Interviewer: What surface does this minibinder cover on its target, a putative bacterial PIN family toxin from a toxin-antitoxin system?

The target is: MGSVKVRSVVIDTNVLVSALLFGGVPGKLIPLWKGRMIRPKASKEIIDEYLRVLAYPKLQLSEEEINFLLYYEILPYFEIVRIKEGPTLVVKDPSDDKFIRCAQAAGARIIISGDQHLLKLSPYLKIQILSPSDFLAQQERA

The starting binder is: SREEEIRQALIRLNLAQRRIIHPLDVEERAYRALGGEAGERGIAAVDEAKRATEEFFDALKRRVRALA

Predicted starting complex, target first:
């Protein structure tokens, strides 16, 4: 039996939060990771950012609601990887370095992002950076 | 504001949808572990329930957005 290649992806924070809270195009990623059709990868730094943004007062999420999302929607499906420290990779927005470092550490060749700073870096070495809609279109053709 | 109220209503609907889907995800994992024709029938029933849930919440979200 041949193996089916399941692509590893790193999901930026705005895409993740949009998927969980607003649905739409990013929300279509959730069935893919729950169905094991993609393998999301994250680092501790990325998970910390997810939690920090979910805790923004304007979202009005309770601690219980944030914990539900983390423990039932994210962590059961995401693989947590360790990253190596290094020099700044994204000079204009160094906070985005964590996604590239995670993709490198996990051997993931895809970052899903709507952030123009990240999208303009594509391809970054062997890493393709795609909007959610572009990724979903590519995934459906495969 | 109206825009903020709509945004919060959409967040509430999406959270409710996640909570309804979660036990269906649990059942799906159980049917995958069961395997065979019974497992495949169970997965198909879960997929149908998920689709119906999505259609229901999509309709509600459209109504909420129309209040803008």
């Amino acid at each position: 039996m041949g193996s089916v290649k399941v692509r590893s992806v790193v999901i930026d924070t705005n895409v993740l939060v949009s998927a969980l809270l607003f649905g739409g195009v990013p929300g279509k990623l959730i069935p893919l990771w729950k169905g094991r059709m993609i393998r999301p990868k994250a680092s501790k730094e990325i998970i910390d950012e997810y939690l920090r943004v979910l805790a923004y007062p304007k979202l009005q999420l309770s601690e219980e609601e944030i914990n539900f999302l983390l423990y039932y929607e994210i962590l059961p499906y995401f693989e947590i990887v360790r990253i190596k420290e290094g020099p700044t990779l994204v000079v204009k927005d160094p906070s985005d370095d964590k996604f590239i470092r995670c993709a490198q550490a996990a051997g993931a060749r895809i970052i899903i992002s709507g952030d123009q700073h990240l999208l303009k870096l594509s391809p970054y070495l062997k890493i393709q950076i795609l909007s959610p809609s572009d990724f979903l279109a590519q995934q459906e053709r495969a | 504001s109206r825009e903020e109220e709509i945004r919060q209503a959409l967040i509430r609907l999406n959270l409710a949808q996640r909570r309804i889907i979660h036990p269906l995800d649990v059942e799906e994992r159980a049917y995958r572990a069961l395997g065979g024709e019974a497992g495949e029938r169970g997965i198909a029933a879960v997929d149908e329930a998920k689709r119906a849930t999505e259609e229901f919440f999509d309709a509600l979200k459209r109504r909420v957005r129309a209040l803008a």

Designer: A mostly helical patch, where the target's L21, F22, F68 and L69 offer hydrophobic surface alongside the charged K34, E64, E65 and E73. The binder lays helix 1 across it. Every structure and binding outcome here is computed rather than measured.

Interviewer: Each step starts from the best design so far, the reference. Which way does predicted affinity move with D25Q?

Designer: Sharply downward. On helix 1, D25 forms a salt bridge with target K34. Neutral glutamine holds no lasting contact and the binder sits differently, suggesting that the charge pair helps position it.

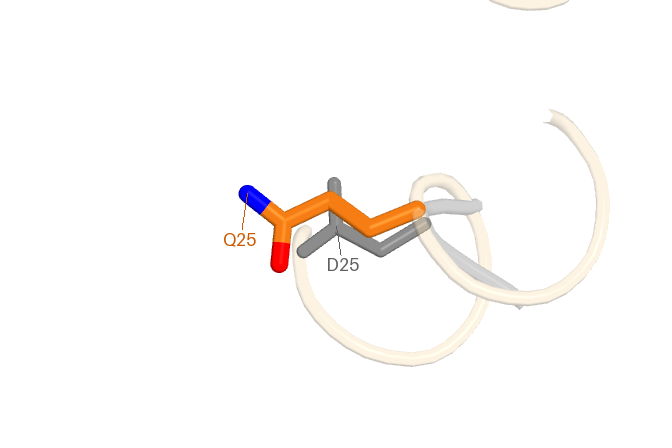
D25Q with the old binder overlaid, old side chain gray and new orange; target residues, blue elsewhere, are too distant to appear. These views use one predicted model apiece and draw its polar contacts as dashes; the discussion ignores those that don't recur across predictions.

Interviewer: Does R18Y give better predicted affinity than the reference?

Designer: No, poorer. R18 lies against target E73. Tyrosine keeps that contact, adds target L20, F68 and L69, and hydrogen bonds to L20's backbone. However, binder D25 stops packing against target K34, which, with the lost positive charge, may outweigh the gains.

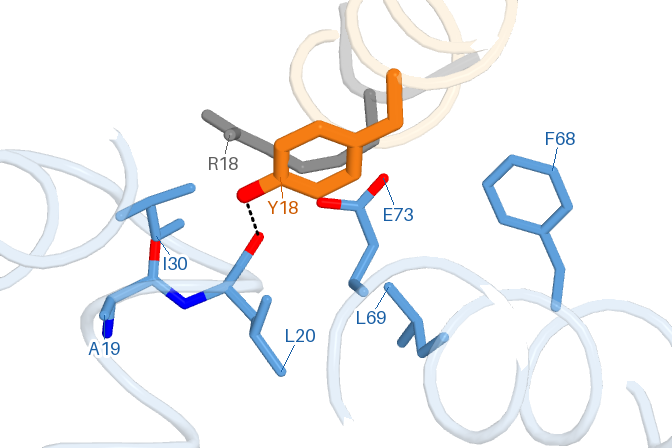
R18Y among target L20, F68, L69 and E73.

Interviewer: How does A30G with R65L stack up on modelled binding?

Designer: Ahead, so both mutations carry forward. Position 30 on helix 1 has no stable target contact either way, while position 65 on helix 2 merely stops grazing target F22. The contacts don't explain the gain.

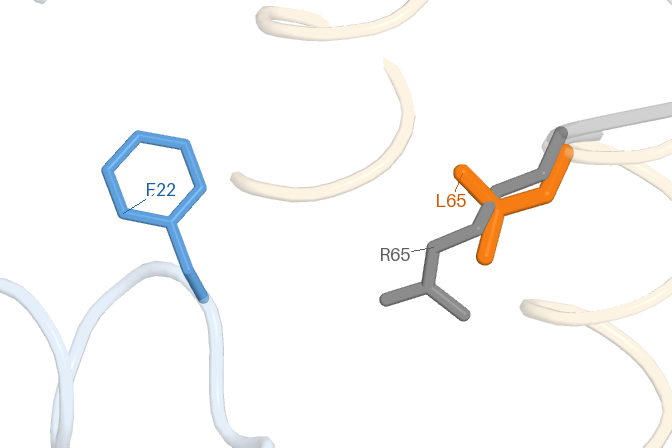
R65L with target F22.

Interviewer: What is the expected outcome of R12Y, N14Y and H22Y?

Designer: Probably much diminished binding. In the reference, R12 bonds to the target's Q60 backbone and E65, N14 bonds to its L21 backbone, and H22 rests on its F68 and Y72. With three tyrosines, the binder has no reliable placement. Bulk or lost polar bonds could be responsible.

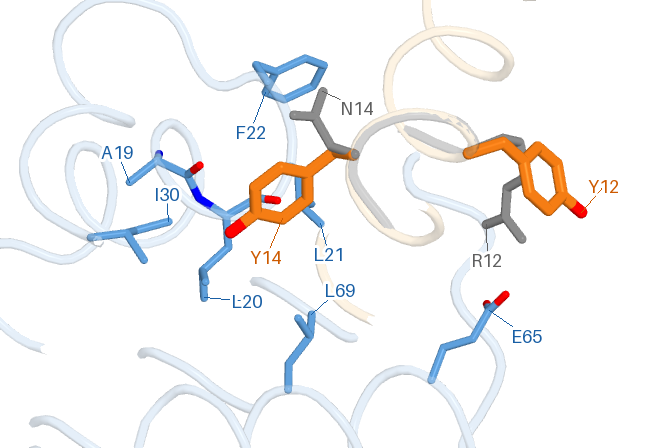
R12Y and N14Y overlaid near target L21, F22 and E65.

Interviewer: Where does predicted affinity go with R7I and R12W?

Designer: Far downward. R7 lies against target F22, and R12 pairs with target E65. The hydrophobic replacements remove two positive charges and leave the docking uncertain, though neither can be blamed alone.

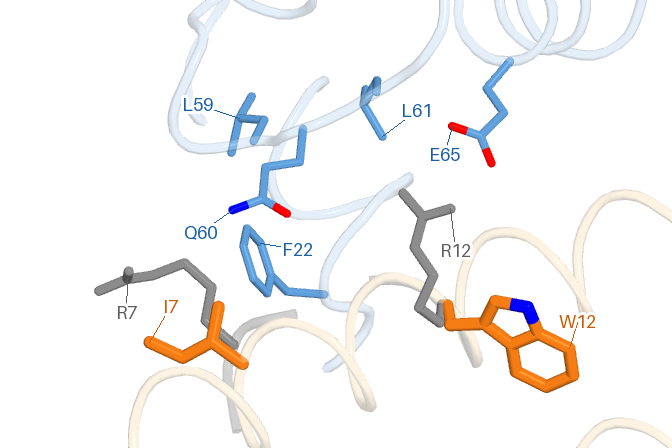
R7I and R12W overlaid near target F22, Q60 and E65.

Interviewer: And with Q8R, R12Q and R19F?

Designer: Predicted affinity falls steeply. R8 bonds to target Q60 instead of the K58 backbone, Q12 only brushes target E65, and F19 keeps target F68 but cannot pair with E64. Losing two salt bridges to that acidic stretch is a plausible cause.

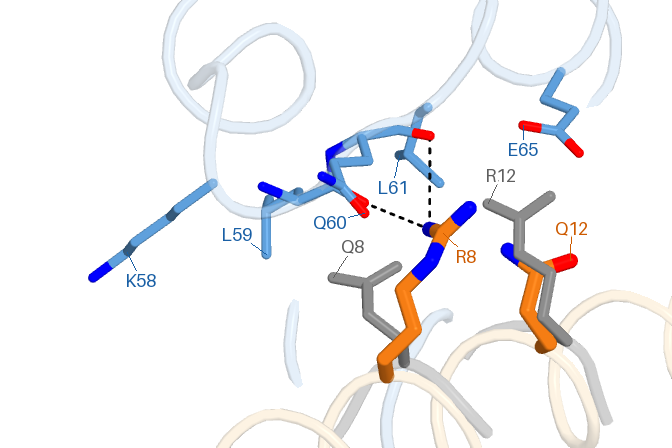
Q8R and R12Q beside target K58, Q60 and E65.

Interviewer: Does T53V improve on the reference's computed affinity?

Designer: No, it is about equal, and T53 stays. Neither side chain at this helix 2 position makes a lasting target contact.

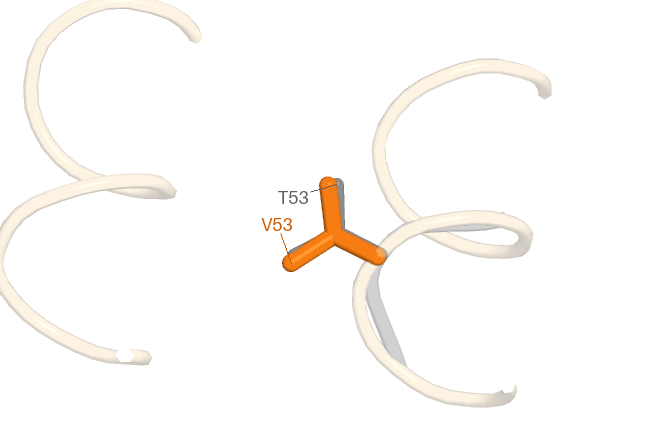
T53V, with no target residue near enough to draw.

Interviewer: Which direction does predicted binding move with L15M?

Designer: Upward, making this the reference. L15, midway along helix 1, touches target E65 and L69. Methionine also reaches target L61, so its longer, flexible chain may fit better, although binder R12 loses its hydrogen bond to the target's Q60 backbone.

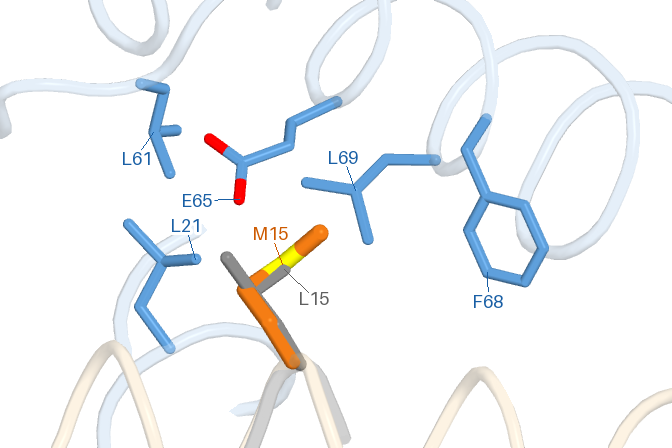
L15M among target L61, E65 and L69.

Interviewer: How does the E4T, H22W and D25E variant compare?

Designer: Far behind on predicted binding. Position 4 loses a faint touch on target Q60, W22 retains target F68 and Y72, and E25 still pairs with target K34 but no longer packs against it. Binder N14 and R19 lose their packing on target F22 and F68. Perhaps the larger residues disturb the fit, despite new salt bridges from binder R18 and R19.

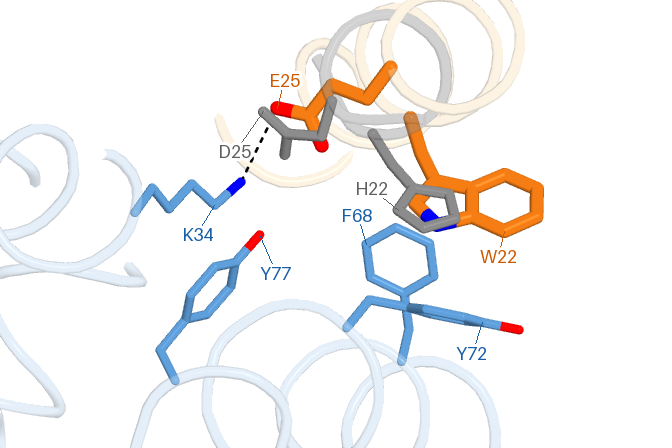
H22W and D25E near target K34, F68 and Y72.

Interviewer: What should we expect from M15T, R19I and D25L?

Designer: Probably much weaker binding, and no dependable pose emerges. The mutations shorten the side chain against target L61 and L69 and remove the partners of target E64 and K34. Any of these could matter.

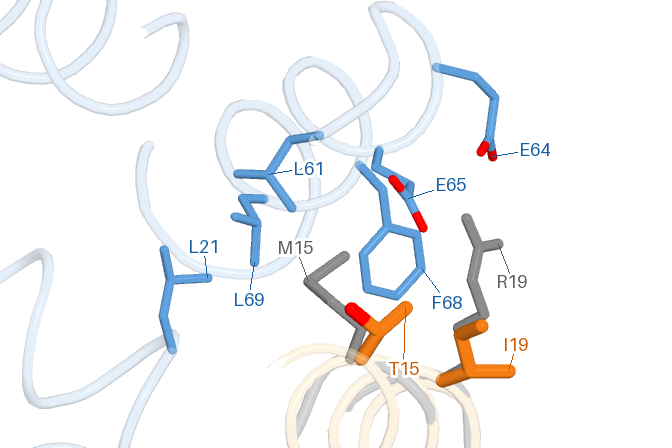
M15T and R19I overlaid near target L61, E64, F68 and L69.

Interviewer: Which way does computed affinity move with R7M and M15L?

Designer: Essentially nowhere, so the reference stands. M7 covers target F22 as arginine does. L15 gives up target L61, while binder Q8 and R12 gain hydrogen bonds to the target's backbone, possibly compensating.

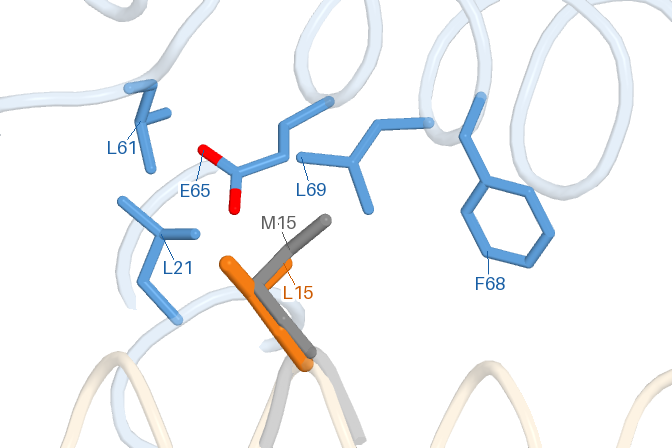
M15L among target L61, E65 and L69.

Interviewer: Do Q8L and R19L give better predicted affinity?

Designer: No, far poorer. Leucine side chains can make neither Q8's hydrogen bond to the target's K58 backbone nor R19's salt bridge to its E64. L8 now skims target F68 and its neighbours, while L19 meets target Q60, suggesting a substantially repositioned helix.

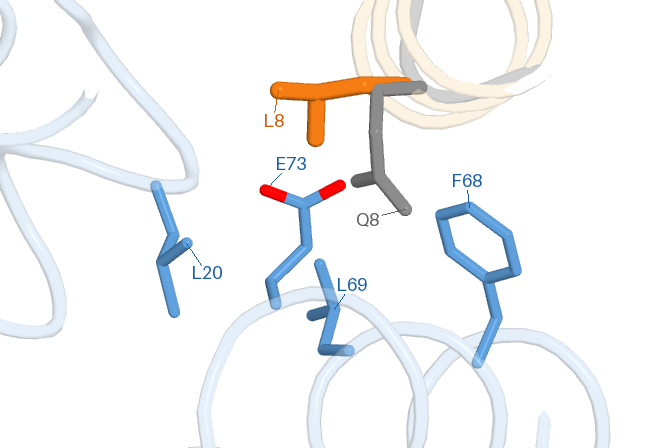
Q8L, with the old binder overlaid, near target L20, F68, L69 and E73.

Interviewer: Where does modelled binding go with R7E, R12K and M15L?

Designer: Downward. E7 still touches target F22 and K12 still pairs with target E65, but L15 misses target L61. Binder I11, N14 and D25 also lose packing contacts, so several small losses may add up.

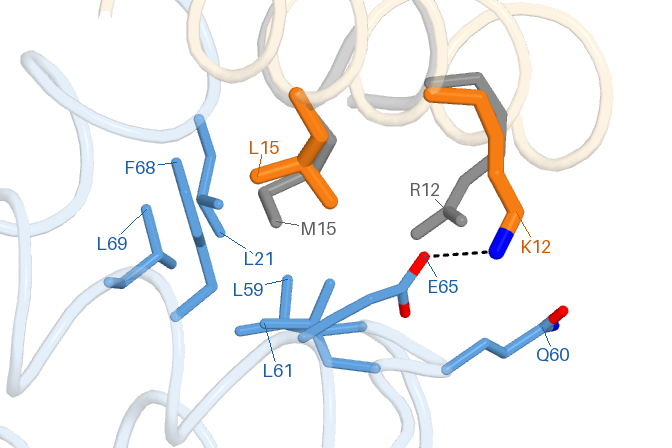
M15L and R12K beside target Q60, L61 and E65.

Interviewer: How does R7M alone stack up against the reference?

Designer: Far behind in the binding prediction. Replacing the arginine against target F22 leaves no trustworthy placement. The contacts don't explain why, since the same mutation is tolerated alongside M15L.

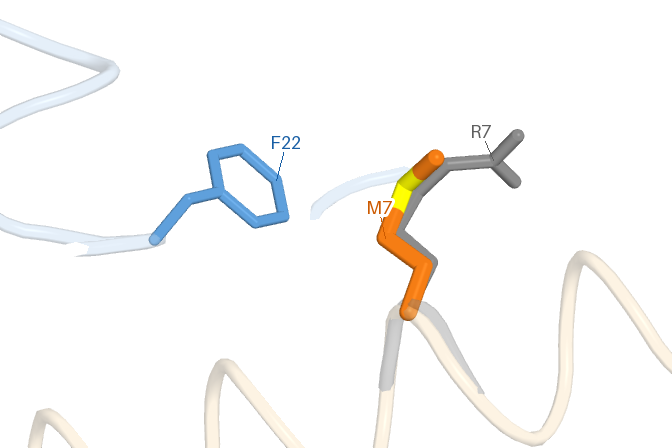
R7M overlaid beside target F22.

Interviewer: What is the expected outcome of R7M, N14G and R63A?

Designer: Probably improved binding, and all three enter the reference. M7 touches target K58 as well as F22. G14 gives up asparagine's bond to the target's L21 backbone and only grazes the surface, while binder R18 gains target L69 and a salt bridge to E73. Position 63 on helix 2 has no stable contact either way. Glycine might let the helix settle differently, but its contribution isn't isolated.

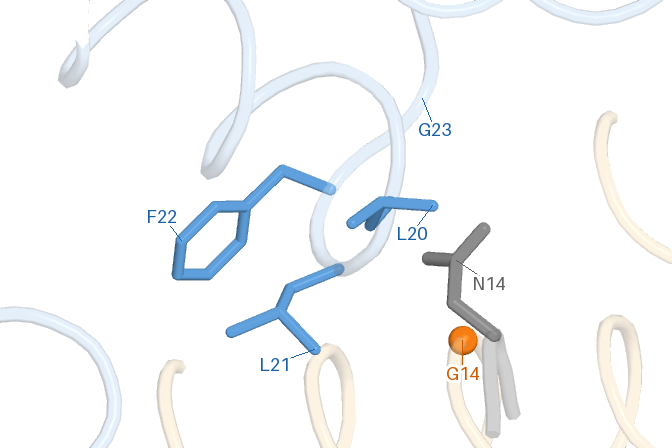
N14G facing target L20, L21, F22 and G23.

Interviewer: Which direction does predicted affinity take with K61A?

Designer: It stays about level, and K61 remains. Alanine loses this helix 2 contact with target F22, and binder R19 loses its bridge to target E64. Neither seems essential here.

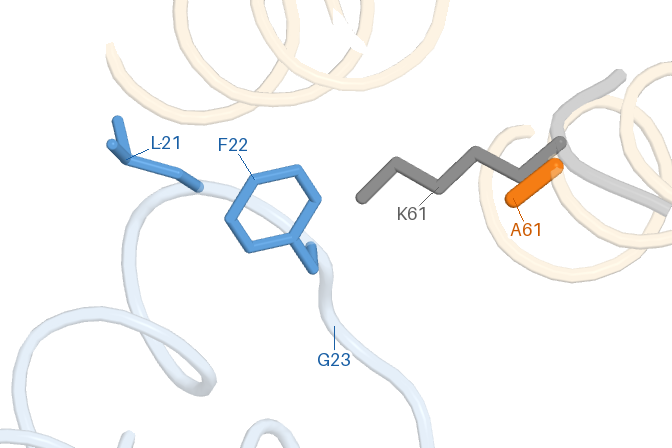
K61A near target L21, F22 and G23.

Interviewer: Do L10F, R18V and R19E raise the computed affinity?

Designer: No, it is much poorer, with no convincing pose. In the reference, L10 touches target F22, while R18 and R19 pair with target E73 and E64. Removing one positive charge and reversing another probably suits those glutamates badly, though the bulkier F10 may contribute.

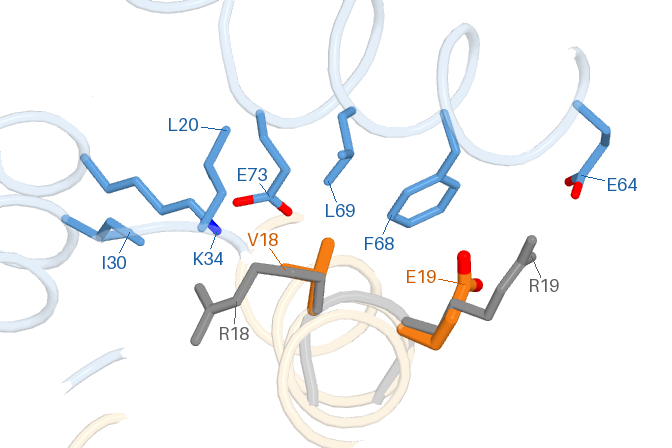
R18V and R19E overlaid near target E64, F68, L69 and E73.

Interviewer: Which way does predicted binding move with I11M?

Designer: Downward. I11 nestles against target L21, F22 and L59. Methionine keeps these and adds target L61, so contacts alone don't account for the decline. The stiffer, branched isoleucine may simply fit better.

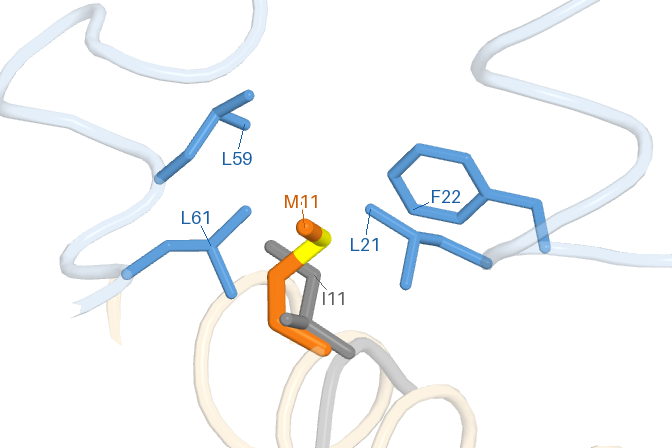
I11M among target L21, F22, L59 and L61.

Interviewer: How does Q8H compare on modelled binding?

Designer: Roughly level, so Q8 stays. Histidine preserves both the hydrogen bond to the target's K58 backbone and the contact with its Q60, apparently doing the same job.

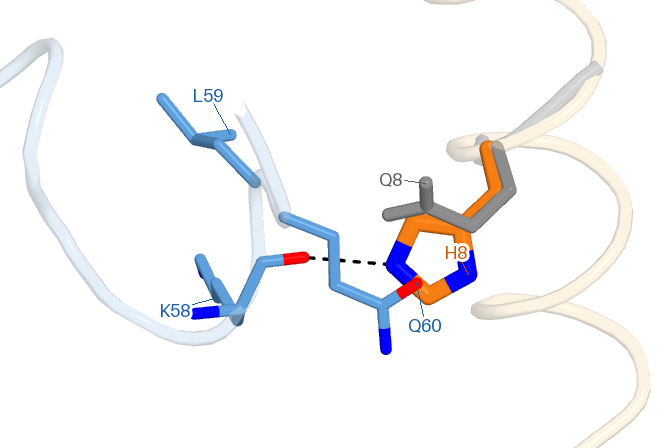
Q8H beside target K58, L59 and Q60.

Interviewer: Which design comes out best overall?

Designer: The one carrying R7M, N14G, L15M, A30G, R63A and R65L. It is predicted to bind far better than the start, with a confidently modelled interface.

Its sequence is: SREEEIMQALIRLGMAQRRIIHPLDVEERGYRALGGEAGERGIAAVDEAKRATEEFFDALKRAVLALA

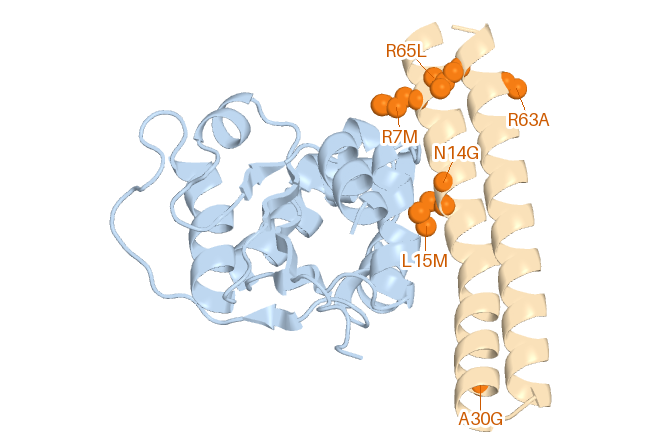
The whole final complex, target pale blue and binder pale orange, with side chains that differ from the start as orange spheres.

Interviewer: What does this target want from a binder?

Designer: The predictions favor a helix that combines hydrophobic packing with well-placed charges. Binder M7, L10 and I11 gather around target F22, and M15 reaches target L61 and L69. Methionine beats leucine at 15 but trails isoleucine at 11, while M7 depends on its background, appearing in an improvement only with G14 and A63.

Around that core, they favor arginines at binder positions 12, 18 and 19, facing target E65, E73 and E64, and aspartate at 25, facing target K34. Position 8 accepts glutamine or histidine as a hydrogen bond donor, and binder H22 covers target F68 and Y72.

They argue against neutralizing D25, trading those arginines for aromatic or aliphatic residues, or adding several bulky side chains together. Extra contacts alone don't guarantee better predicted binding.